The target is a DUF1652 domain-containing protein from Pseudomonas, and the chain shown may be only one domain of it.

Target sequence: MKCMSLPRACELINIYFQPLAFEAALDAPQSLHACVFDPASGERLLTVLGIHCNTSPTLHDVKRIIRTIESDLQIVMPSVRSGALPATL
Starting design, a 90-residue minibinder: MSEKEEKKEVFEILYEGFARQARELYYKEKENKKNLSKEKIINMINNILKERLIKVFRLDDFSDEELKEMIKKVKEMVIEVVKELEEEEQ

Here is the predicted structure of the unmutated complex.
């Protein structure tokens, strides 16, 4: 299983979420603090604490972080115009 | 998992994100300019997504050949996305 640097992992996640900006830093040895914001306005849209991650994340870790952020963004940005209503609800 | 499968998985993650970004860019351009041709919208989206893709691969786990193939796949996806969205407006 191939590891990458934390800055590289953050770059992948940042590109995934364009045009929104993604920033993250370790605030403890295996705990990542992440923020998503609108770079044009500076509005902070989401802060996620306690993401399980270290300095050498794998691609599996990157995918998990992306999915966590997507889920949380859907919660804090519920939109009547999203069109993403689950078909099964 | 082999090294080839890991590289493919990186691209698959980004491809999913790029598909969402292409749809968002299409609607943004249609809101701003009602009379843009399909070809102009596709070119604008392709330029933006190509630049984003190149940023990912700048640190170079990927060969120039792999990058070219990924650019081609993204271009093909953008054409399909725009075609589908234009048909929904008809």
């Amino acid at each position: 299983m191939k590891c990458m640097s934390l800055p590289r992992a953050c770059e992948l996640i940042n590109i995934y979420f364009q045009p929104l900006a993604f920033e993250a830093a370790l605030d403890a040895p295996q705990s990542l603090h992440a923020c998503v914001f609108d770079p044009a306005s500076g509005e902070r849209l989401l802060t996620v604490l306690g993401i399980h991650c270290n300095t050498s994340p794998t691609l599996h870790d990157v995918k998990r972080i992306i999915r966590t952020i997507e889920s949380d963004l859907q919660i804090v940005m519920p939109s009547v115009r999203s069109g993403a209503l689950p078909a099964t609800l | 998992m082999s090294e080839k499968e890991e590289k493919k998985e990186v691209f698959e993650i980004l491809y999913e994100g790029f598909a969402r970004q292409a749809r968002e860019l299409y609607y943004k351009e249609k809101e701003n300019k009602k009379n843009l041709s399909k070809e102009k919208i596709i070119n604008m989206i392709n330029n933006i997504l190509k630049e984003r893709l190149i940023k990912v691969f700048r640190l170079d786990d990927f060969s120039d050949e792999e990058l070219k193939e990924m650019i081609k796949k993204v271009k093909e996806m953008v054409i399909e996305v725009v075609k589908e969205l234009e048909e929904e407006e008809q």

Every structure here, and every gain, loss or tie, was computed rather than measured.

## V10I, I13L, R20A

In the V10I, I13L, R20A variant, recognition of the target was predicted to be poorer than in the parent sequence, which at this point was the starting design. All three positions lie on the binder's first helix. I10 kept V10's contact with the target's L59, and L13 reached Y16 and I66 as well as K63, which I13 already touched. R20 had used its side chain to hydrogen-bond to the backbone of the target's Y16 and Q18, whereas A20 only grazed R81 to A84. The lost hydrogen bonds probably outweighed the added greasy contact, though the three changes were not separated. The parent sequence stayed.

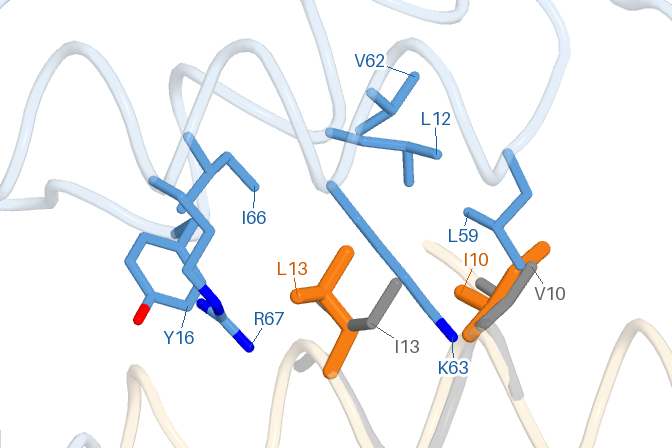
Close-up of V10I and I13L, with the old side chains in gray, the new ones in orange and target residues, including L59, K63 and I66, in blue. Throughout, dashed lines are the polar contacts of just the one model drawn; a bond that most other predictions lack is treated as absent in the text.

## Q21P

In terms of binding, Q21P was predicted to be a large step backward from the parent sequence. Q21, on helix 1, had hydrogen-bonded through its side chain to the backbone of the target's I15 and Y16 while resting against Q18. With P21 the modelling gave no dependable placement of the binder, so there were no new contacts to read. Proline cannot make those side-chain hydrogen bonds and tends to disrupt a helix, which likely explains the fall. The mutation was dropped.

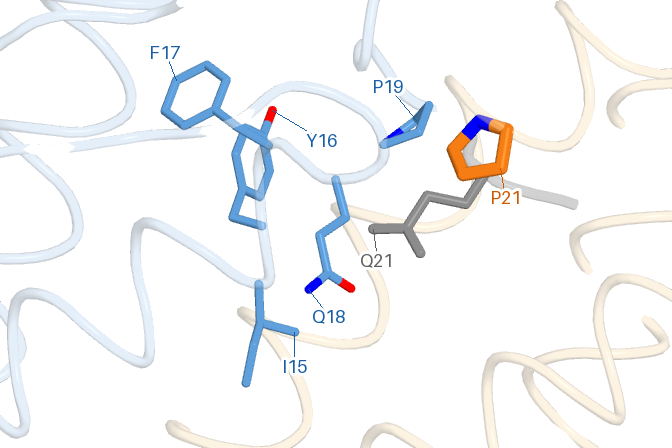
Close-up of Q21P beside the target's I15, Y16, F17, Q18 and P19.

## L14E, Q21M, F57P

Consider L14E, Q21M, F57P, which together were predicted to worsen binding severely. In the parent sequence, L14 sat against the target's I15, and Q21 made the backbone hydrogen bonds just described. F57, on helix 2, had no steady contact with the target. Again the model offered no trustworthy pose. A charge at 14, a side chain at 21 that cannot hydrogen-bond in the same way, and a proline within helix 2 are all plausible causes, and this variant cannot tell them apart. The parent sequence was kept.

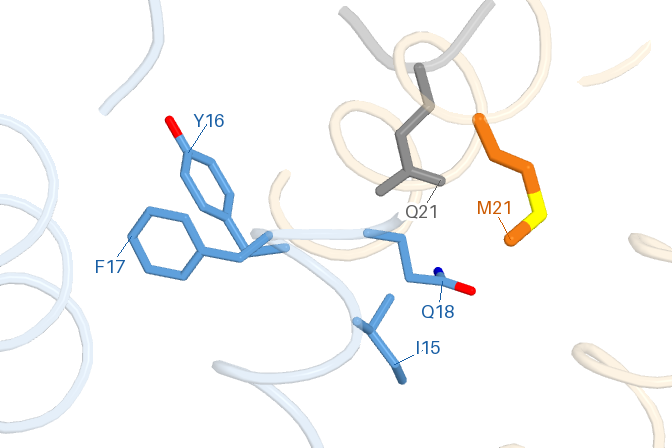
Close-up of Q21M, with the target's I15, Y16, F17 and Q18.

## E9L, E16Q, R52L

The effect of E9L, E16Q, R52L on binding was predicted to be strongly negative. E9 had paired its charge with the target's K63 and E16 had done the same with R67, both from helix 1, while R52 on helix 2 lay against Q18. L9 held on to L59 but lost the salt bridge, Q16 settled against Y16 and L85, and L52 found no steady partner. The whole pose shifted. New salt bridges formed from E6 to K2 and from E12 to K63, but Q21's hydrogen bonds and V56's contact with I15 disappeared. Removing two negative charges that faced a basic surface may have loosened the original placement, but blame cannot be assigned to any one mutation. None was carried forward.

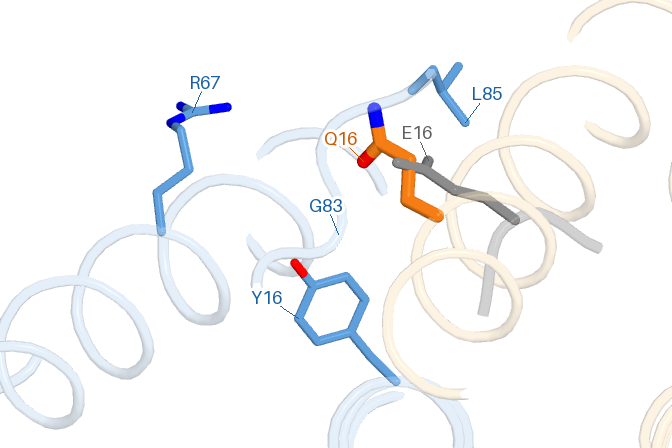
Close-up of E16Q, with the target's Y16, R67, G83 and L85.

## R20D

In the R20D variant, recognition of the target was predicted to be far poorer than in the parent sequence. This time position 20 changed alone. The hydrogen bonds from R20 to the backbone of Y16 and Q18 were gone, and D20 made only slight contact with the target's G83 and A84. The pose shifted, E9 left L59, and E24 moved against P19. The shorter, oppositely charged side chain evidently could not replace arginine in the model, so R20 remained.

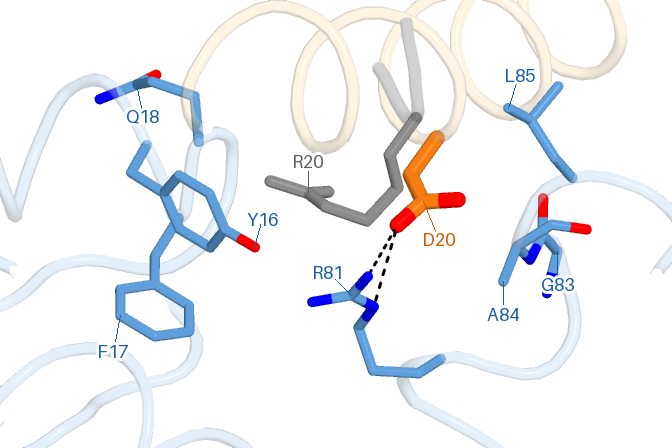
Close-up of R20D, with target residues including Y16, Q18, R81, G83 and A84.

## V10I, I13L, L14M

In terms of binding, V10I, I13L, L14M was predicted to be an improvement over the parent sequence. The first two mutations had appeared before alongside R20A; here R20 was intact and L14M was added. I10 again held L59, and L13 again spanned Y16, K63 and I66. M14 kept L14's contact with I15 and extended to L12 and Y16. E9 lost its packing against K63. Broader nonpolar contact along this face of helix 1 is the likely reason, with the credit shared among the three. This variant became the new parent sequence.

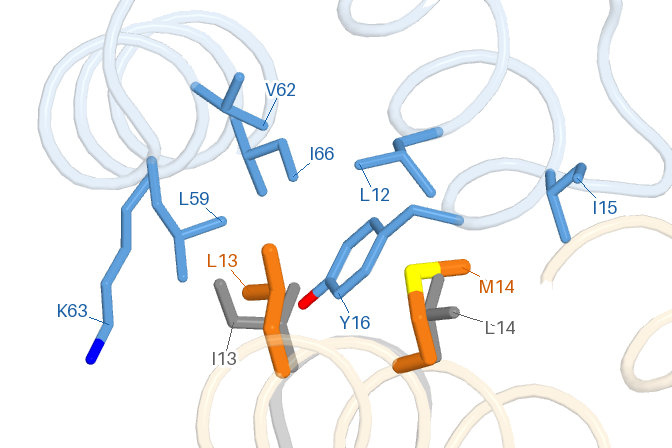
Close-up of I13L and L14M, with target residues including L12, I15, Y16, K63 and I66.

## E24Y, L59I

Consider E24Y, L59I, which was predicted to leave binding about where it was. Toward the end of helix 1, E24 had only brushed the target's Q18 and P19; Y24 rested firmly on P19. On helix 2, L59 had packed against R8 and E11, and I59 made much lighter contact with both. F18 also lost I15. The firmer touch at one end may have offset the weaker ones elsewhere, but the pair was not split. The parent sequence did not change.

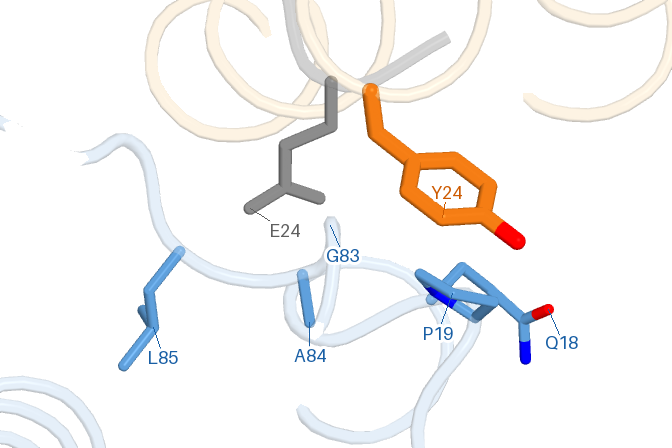
Close-up of E24Y, with the target's Q18, P19, G83, A84 and L85.

## E6L, E9P, E16Q

The effect of E6L, E9P, E16Q on binding was predicted to be neutral. All three are on helix 1. L6 lay against K2, as E6 had, and P9 grazed L59 much as E9 did in this parent sequence. Q16 gave up the salt bridge with R67 and touched Y16 and R67 only lightly. I10 gained L12 while V56 lost it. In this setting, then, the E16 salt bridge could go without a predicted net cost, perhaps because the nonpolar contacts largely held. The parent sequence was retained.

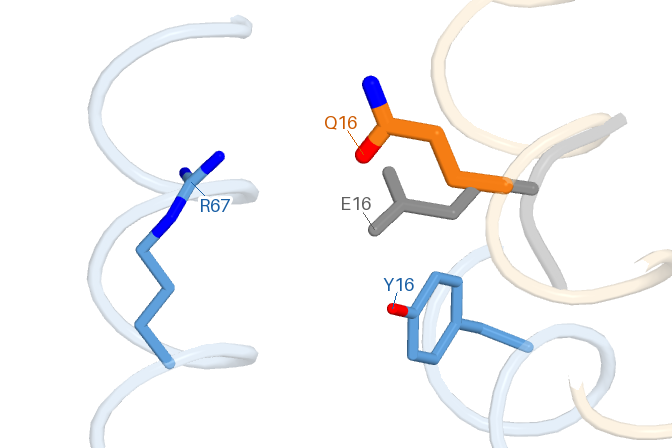
Close-up of E16Q, with the target's Y16 and R67.

## G17Q

In the G17Q variant, recognition of the target was predicted to be poorer than in the parent sequence. G17, on helix 1, had scarcely met Y16; Q17 both packed against Y16 and hydrogen-bonded to it. R58 also gained a salt bridge with E11. In exchange, E16 lost its salt bridge with R67, Q21 lost its hydrogen bond to the backbone of Y16, and L59 lost E11. The larger side chain probably crowded a spot that suited glycine, disturbing its neighbors. G17 stayed.

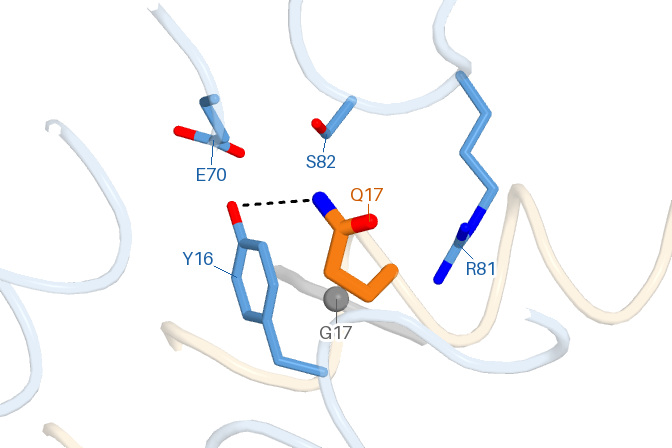
Close-up of G17Q, with the target's Y16, E70, R81 and S82.

## Y27K, D60F

In terms of binding, Y27K, D60F was predicted to be an improvement over the parent sequence. Position 27 had no steady contact with the target before or after. On helix 2, D60 had formed a salt bridge with R8; F60 instead packed against M4, R8 and L12, and the backbone of L59 gained a hydrogen bond to R8. A large aromatic ring probably suits the nonpolar M4 and L12 better than a small charged group does. The contacts point to position 60, though Y27K was never tested apart from it. Both mutations entered the new parent sequence.

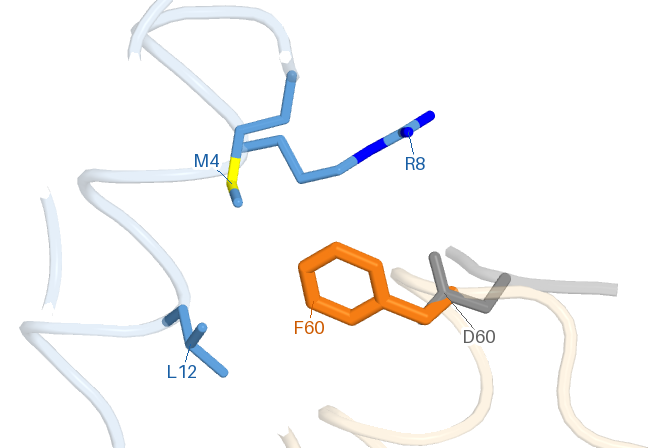
Close-up of D60F, with the target's M4, R8 and L12.

## E24T

Consider E24T, which was predicted to leave binding essentially alone. E24 had made only passing contact with Q18 and P19, and T24 turned to A87 instead. One small contact at the margin replaced another, which is probably why so little changed. The parent sequence kept E24.

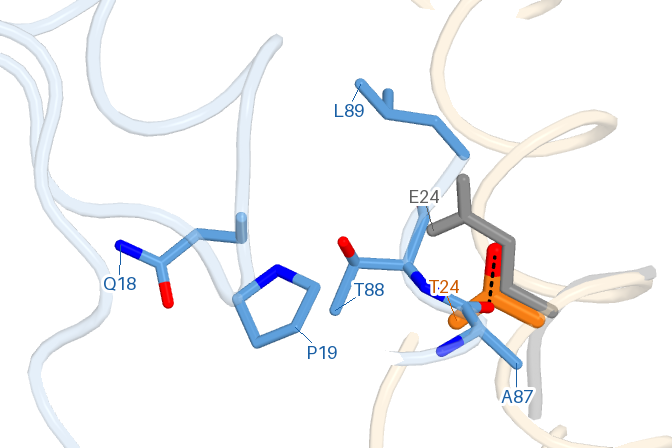
Close-up of E24T, with the target's Q18, P19, A87, T88 and L89.

## F18M, Q21N, E88Q

The effect of F18M, Q21N, E88Q on binding was predicted to be strongly negative. On helix 1, F18 had packed against I15, but M18 found no steady partner. N21 lost the backbone hydrogen bonds to I15 and Y16 and only skimmed Q18 and P19. Position 88, on helix 3, was out of contact throughout. R52 gained a hydrogen bond to the backbone of Q18, while M14 lost I15. Asparagine has the same polar group as glutamine on a shorter chain, so it may simply have fallen short, although F18M could share the blame. The parent sequence stood.

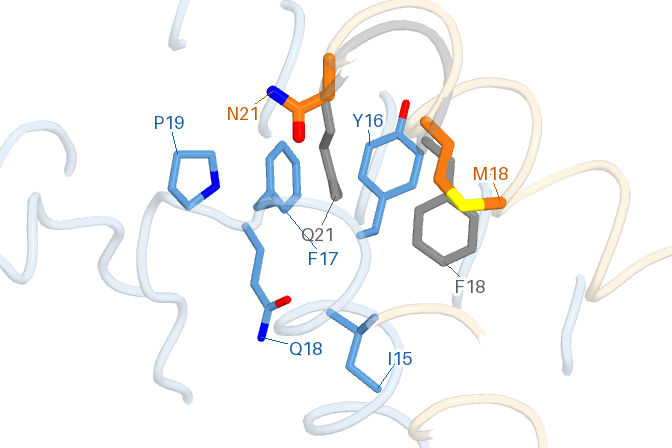
Close-up of F18M and Q21N, with the target's I15, Y16, F17, Q18 and P19.

## E6S

In the E6S variant, recognition of the target was predicted to be about equal to that of the parent sequence. E6, near the start of helix 1, had lain against K2. S6 let go of K2 and made only faint contact with L59. That contact with K2 apparently contributed little on its own. E6 was kept.

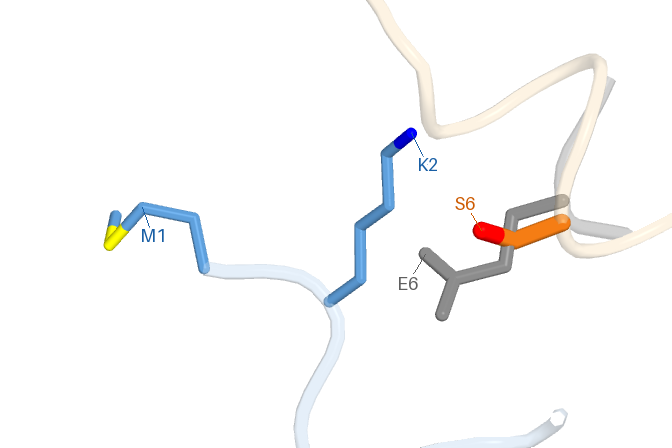
Close-up of E6S, with the target's M1 and K2.

## E9I, L13E, E24A

In terms of binding, E9I, L13E, E24A was predicted to be a large step backward from the parent sequence. I9 exchanged E9's salt bridge with K63 for packing against L59. E13 formed a salt bridge with R67 and stayed against K63, but lost L13's contacts with Y16 and I66. A24 touched G83 and L85 lightly. E16 lost its salt bridge with R67, and also its uneasy closeness to the like-charged E70. Putting a charge where leucine had met Y16 and I66 is the likeliest problem, but the three mutations were not separated. None was kept.

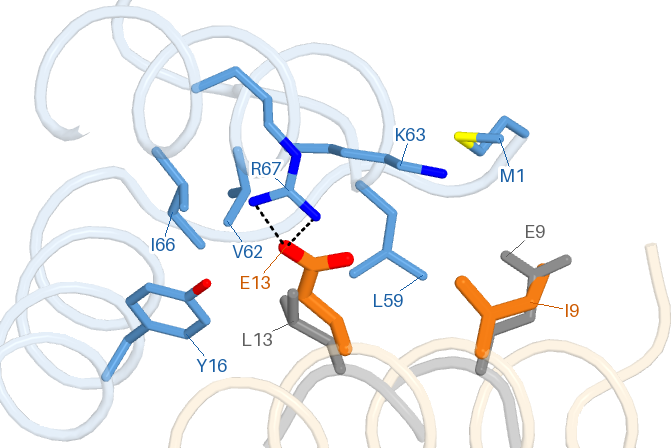
Close-up of E9I and L13E, with target residues including Y16, L59, K63, I66 and R67.

## R58K, E88A

Consider R58K, E88A, which was predicted to leave binding much as it was. Position 58 is on helix 2 and position 88 on helix 3, and neither had a steady contact with the target before or after. With no interface contact to gain or lose, little change would be expected. The parent sequence remained.

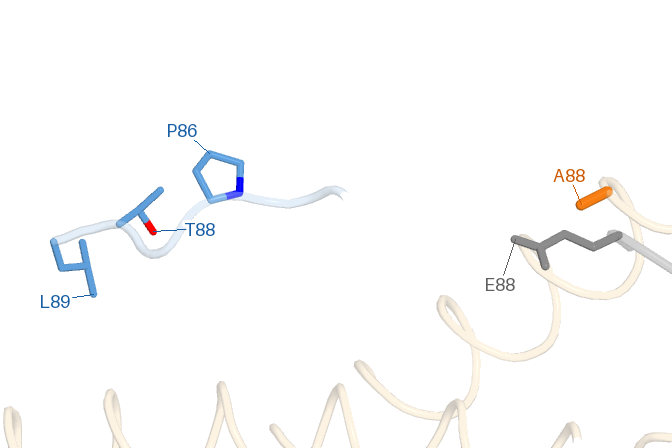
Close-up of E88A, with the target's P86, T88 and L89.

## E6Y

The effect of E6Y on binding was predicted to be positive. Y6 packed against K2, just as E6 had, and nearby E3 gained a salt bridge with K2. R20 came close to the like-charged R81, which would not be expected to help. Tyrosine's larger aromatic surface may cover K2 better while leaving E3 to meet its charge. As a single mutation, E6Y earned the credit itself, and it joined the new parent sequence.

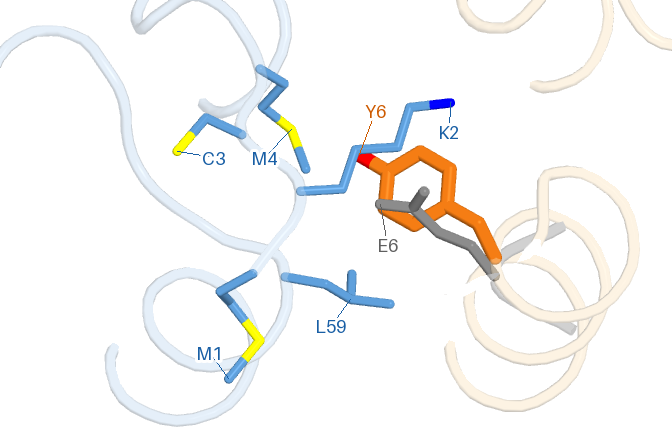
Close-up of E6Y, with the target's M1, K2, C3, M4 and L59.

## G17V, Q21L

In the G17V, Q21L variant, recognition of the target was predicted to be far poorer than in the parent sequence. V17 packed against Y16, which G17 had hardly touched, while L21 lost every steady contact Q21 had made. The pose shifted: E9 lost K63, L13 lost Y16 and M14 lost I15. New links from R20 to E70 and from R52 to the backbone of Q18 did not make up for this. Leucine cannot supply glutamine's hydrogen bonds, a likely part of the loss, with the bulk at 17 perhaps adding to it. The parent sequence was unchanged.

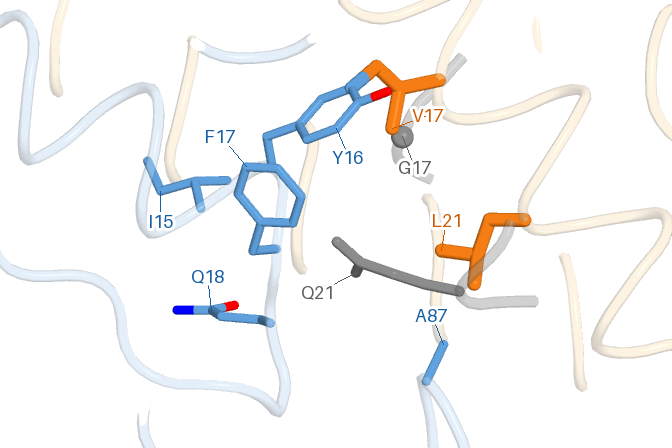
Close-up of G17V and Q21L, with the target's I15, Y16, F17, Q18 and A87.

## E9K

In terms of binding, E9K was predicted to be neither a gain nor a loss relative to the parent sequence. E9 had a salt bridge with K63; K9, carrying the same charge as K63, only grazed L59. A sizeable penalty might have been expected, and the contacts do not explain why none appeared. E9 was kept.

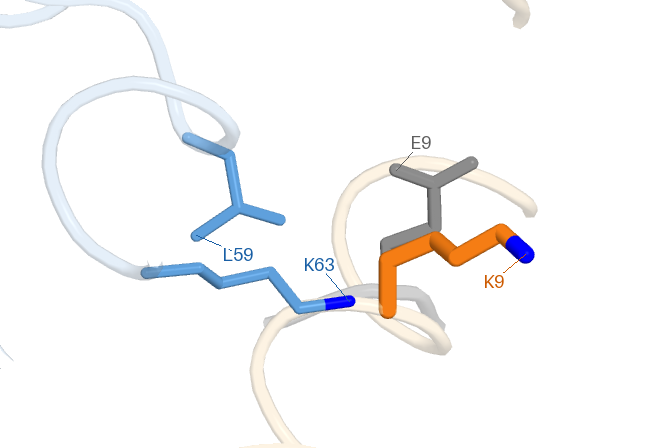
Close-up of E9K, with the target's L59 and K63.

## E3Y

Consider E3Y, which was predicted to leave binding alone. E3, near the start of helix 1, had a salt bridge with K2, and Y3 packed against K2 instead. One way of engaging the lysine seems to have been worth about as much as the other. The parent sequence kept E3.

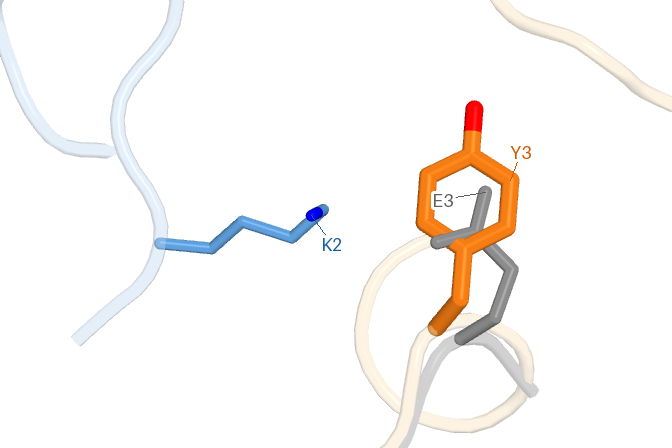
Close-up of E3Y, with the target's K2.

## The final design

The best design overall was therefore the parent sequence that came out of E6Y. It carried V10I, I13L, L14M, Y27K, D60F and E6Y, and was predicted to bind far better than the starting design.

Final design: MSEKEYKKEIFELMYEGFARQARELYKKEKENKKNLSKEKIINMINNILKERLIKVFRLFDFSDEELKEMIKKVKEMVIEVVKELEEEEQ

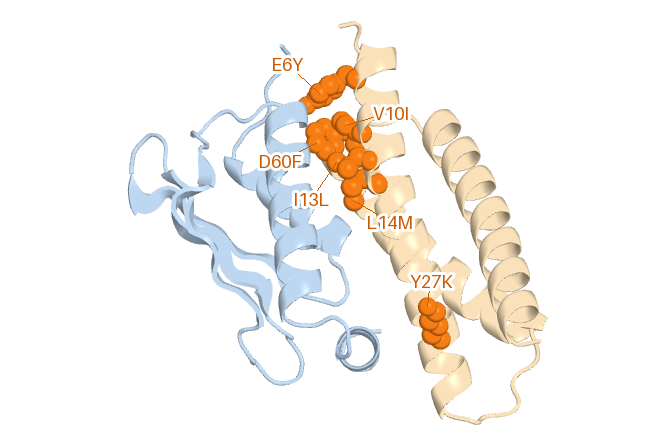
The whole final complex, with the target in pale blue, the binder in pale orange and the side chains that differ from the start as orange spheres.

## What this target wants from a binder

The predictions favored a first helix that presents two kinds of side chain. Positions 10, 13 and 14 called for nonpolar residues facing L12, I15, Y16, L59 and I66 of the target. Isoleucine, leucine and methionine did well there as a set, while variants with glutamate at 13 or 14 fared badly, always in company with other mutations.

Positions 20 and 21 called for hydrogen bonding to the target's backbone around I15 to Q18. Arginine at 20 was the firmer choice over aspartate, tested alone, and alanine, tested in a group. At 21, proline failed alone, and methionine, asparagine and leucine each appeared in variants that fell sharply. Between these two patches, glycine at 17 was best left small, and phenylalanine at 18 was best left in place, though its replacement was tested only alongside Q21N.

On helix 2, the predictions favored a large aromatic at 60 against M4 and L12, with the reservation that it arrived together with Y27K. At position 6, tyrosine over K2 was favored on its own evidence.

Charge pairing mattered less consistently. Losing the salt bridges of E3 or E9 singly cost nothing in the predictions, and E16's was lost both in a neutral variant and in poor ones. Positions 24, 58 and 88 looked tolerant. The changes to avoid are charges within the nonpolar patch, bulk at 17, and anything at 20 or 21 that gives up the hydrogen bonds to the target's backbone.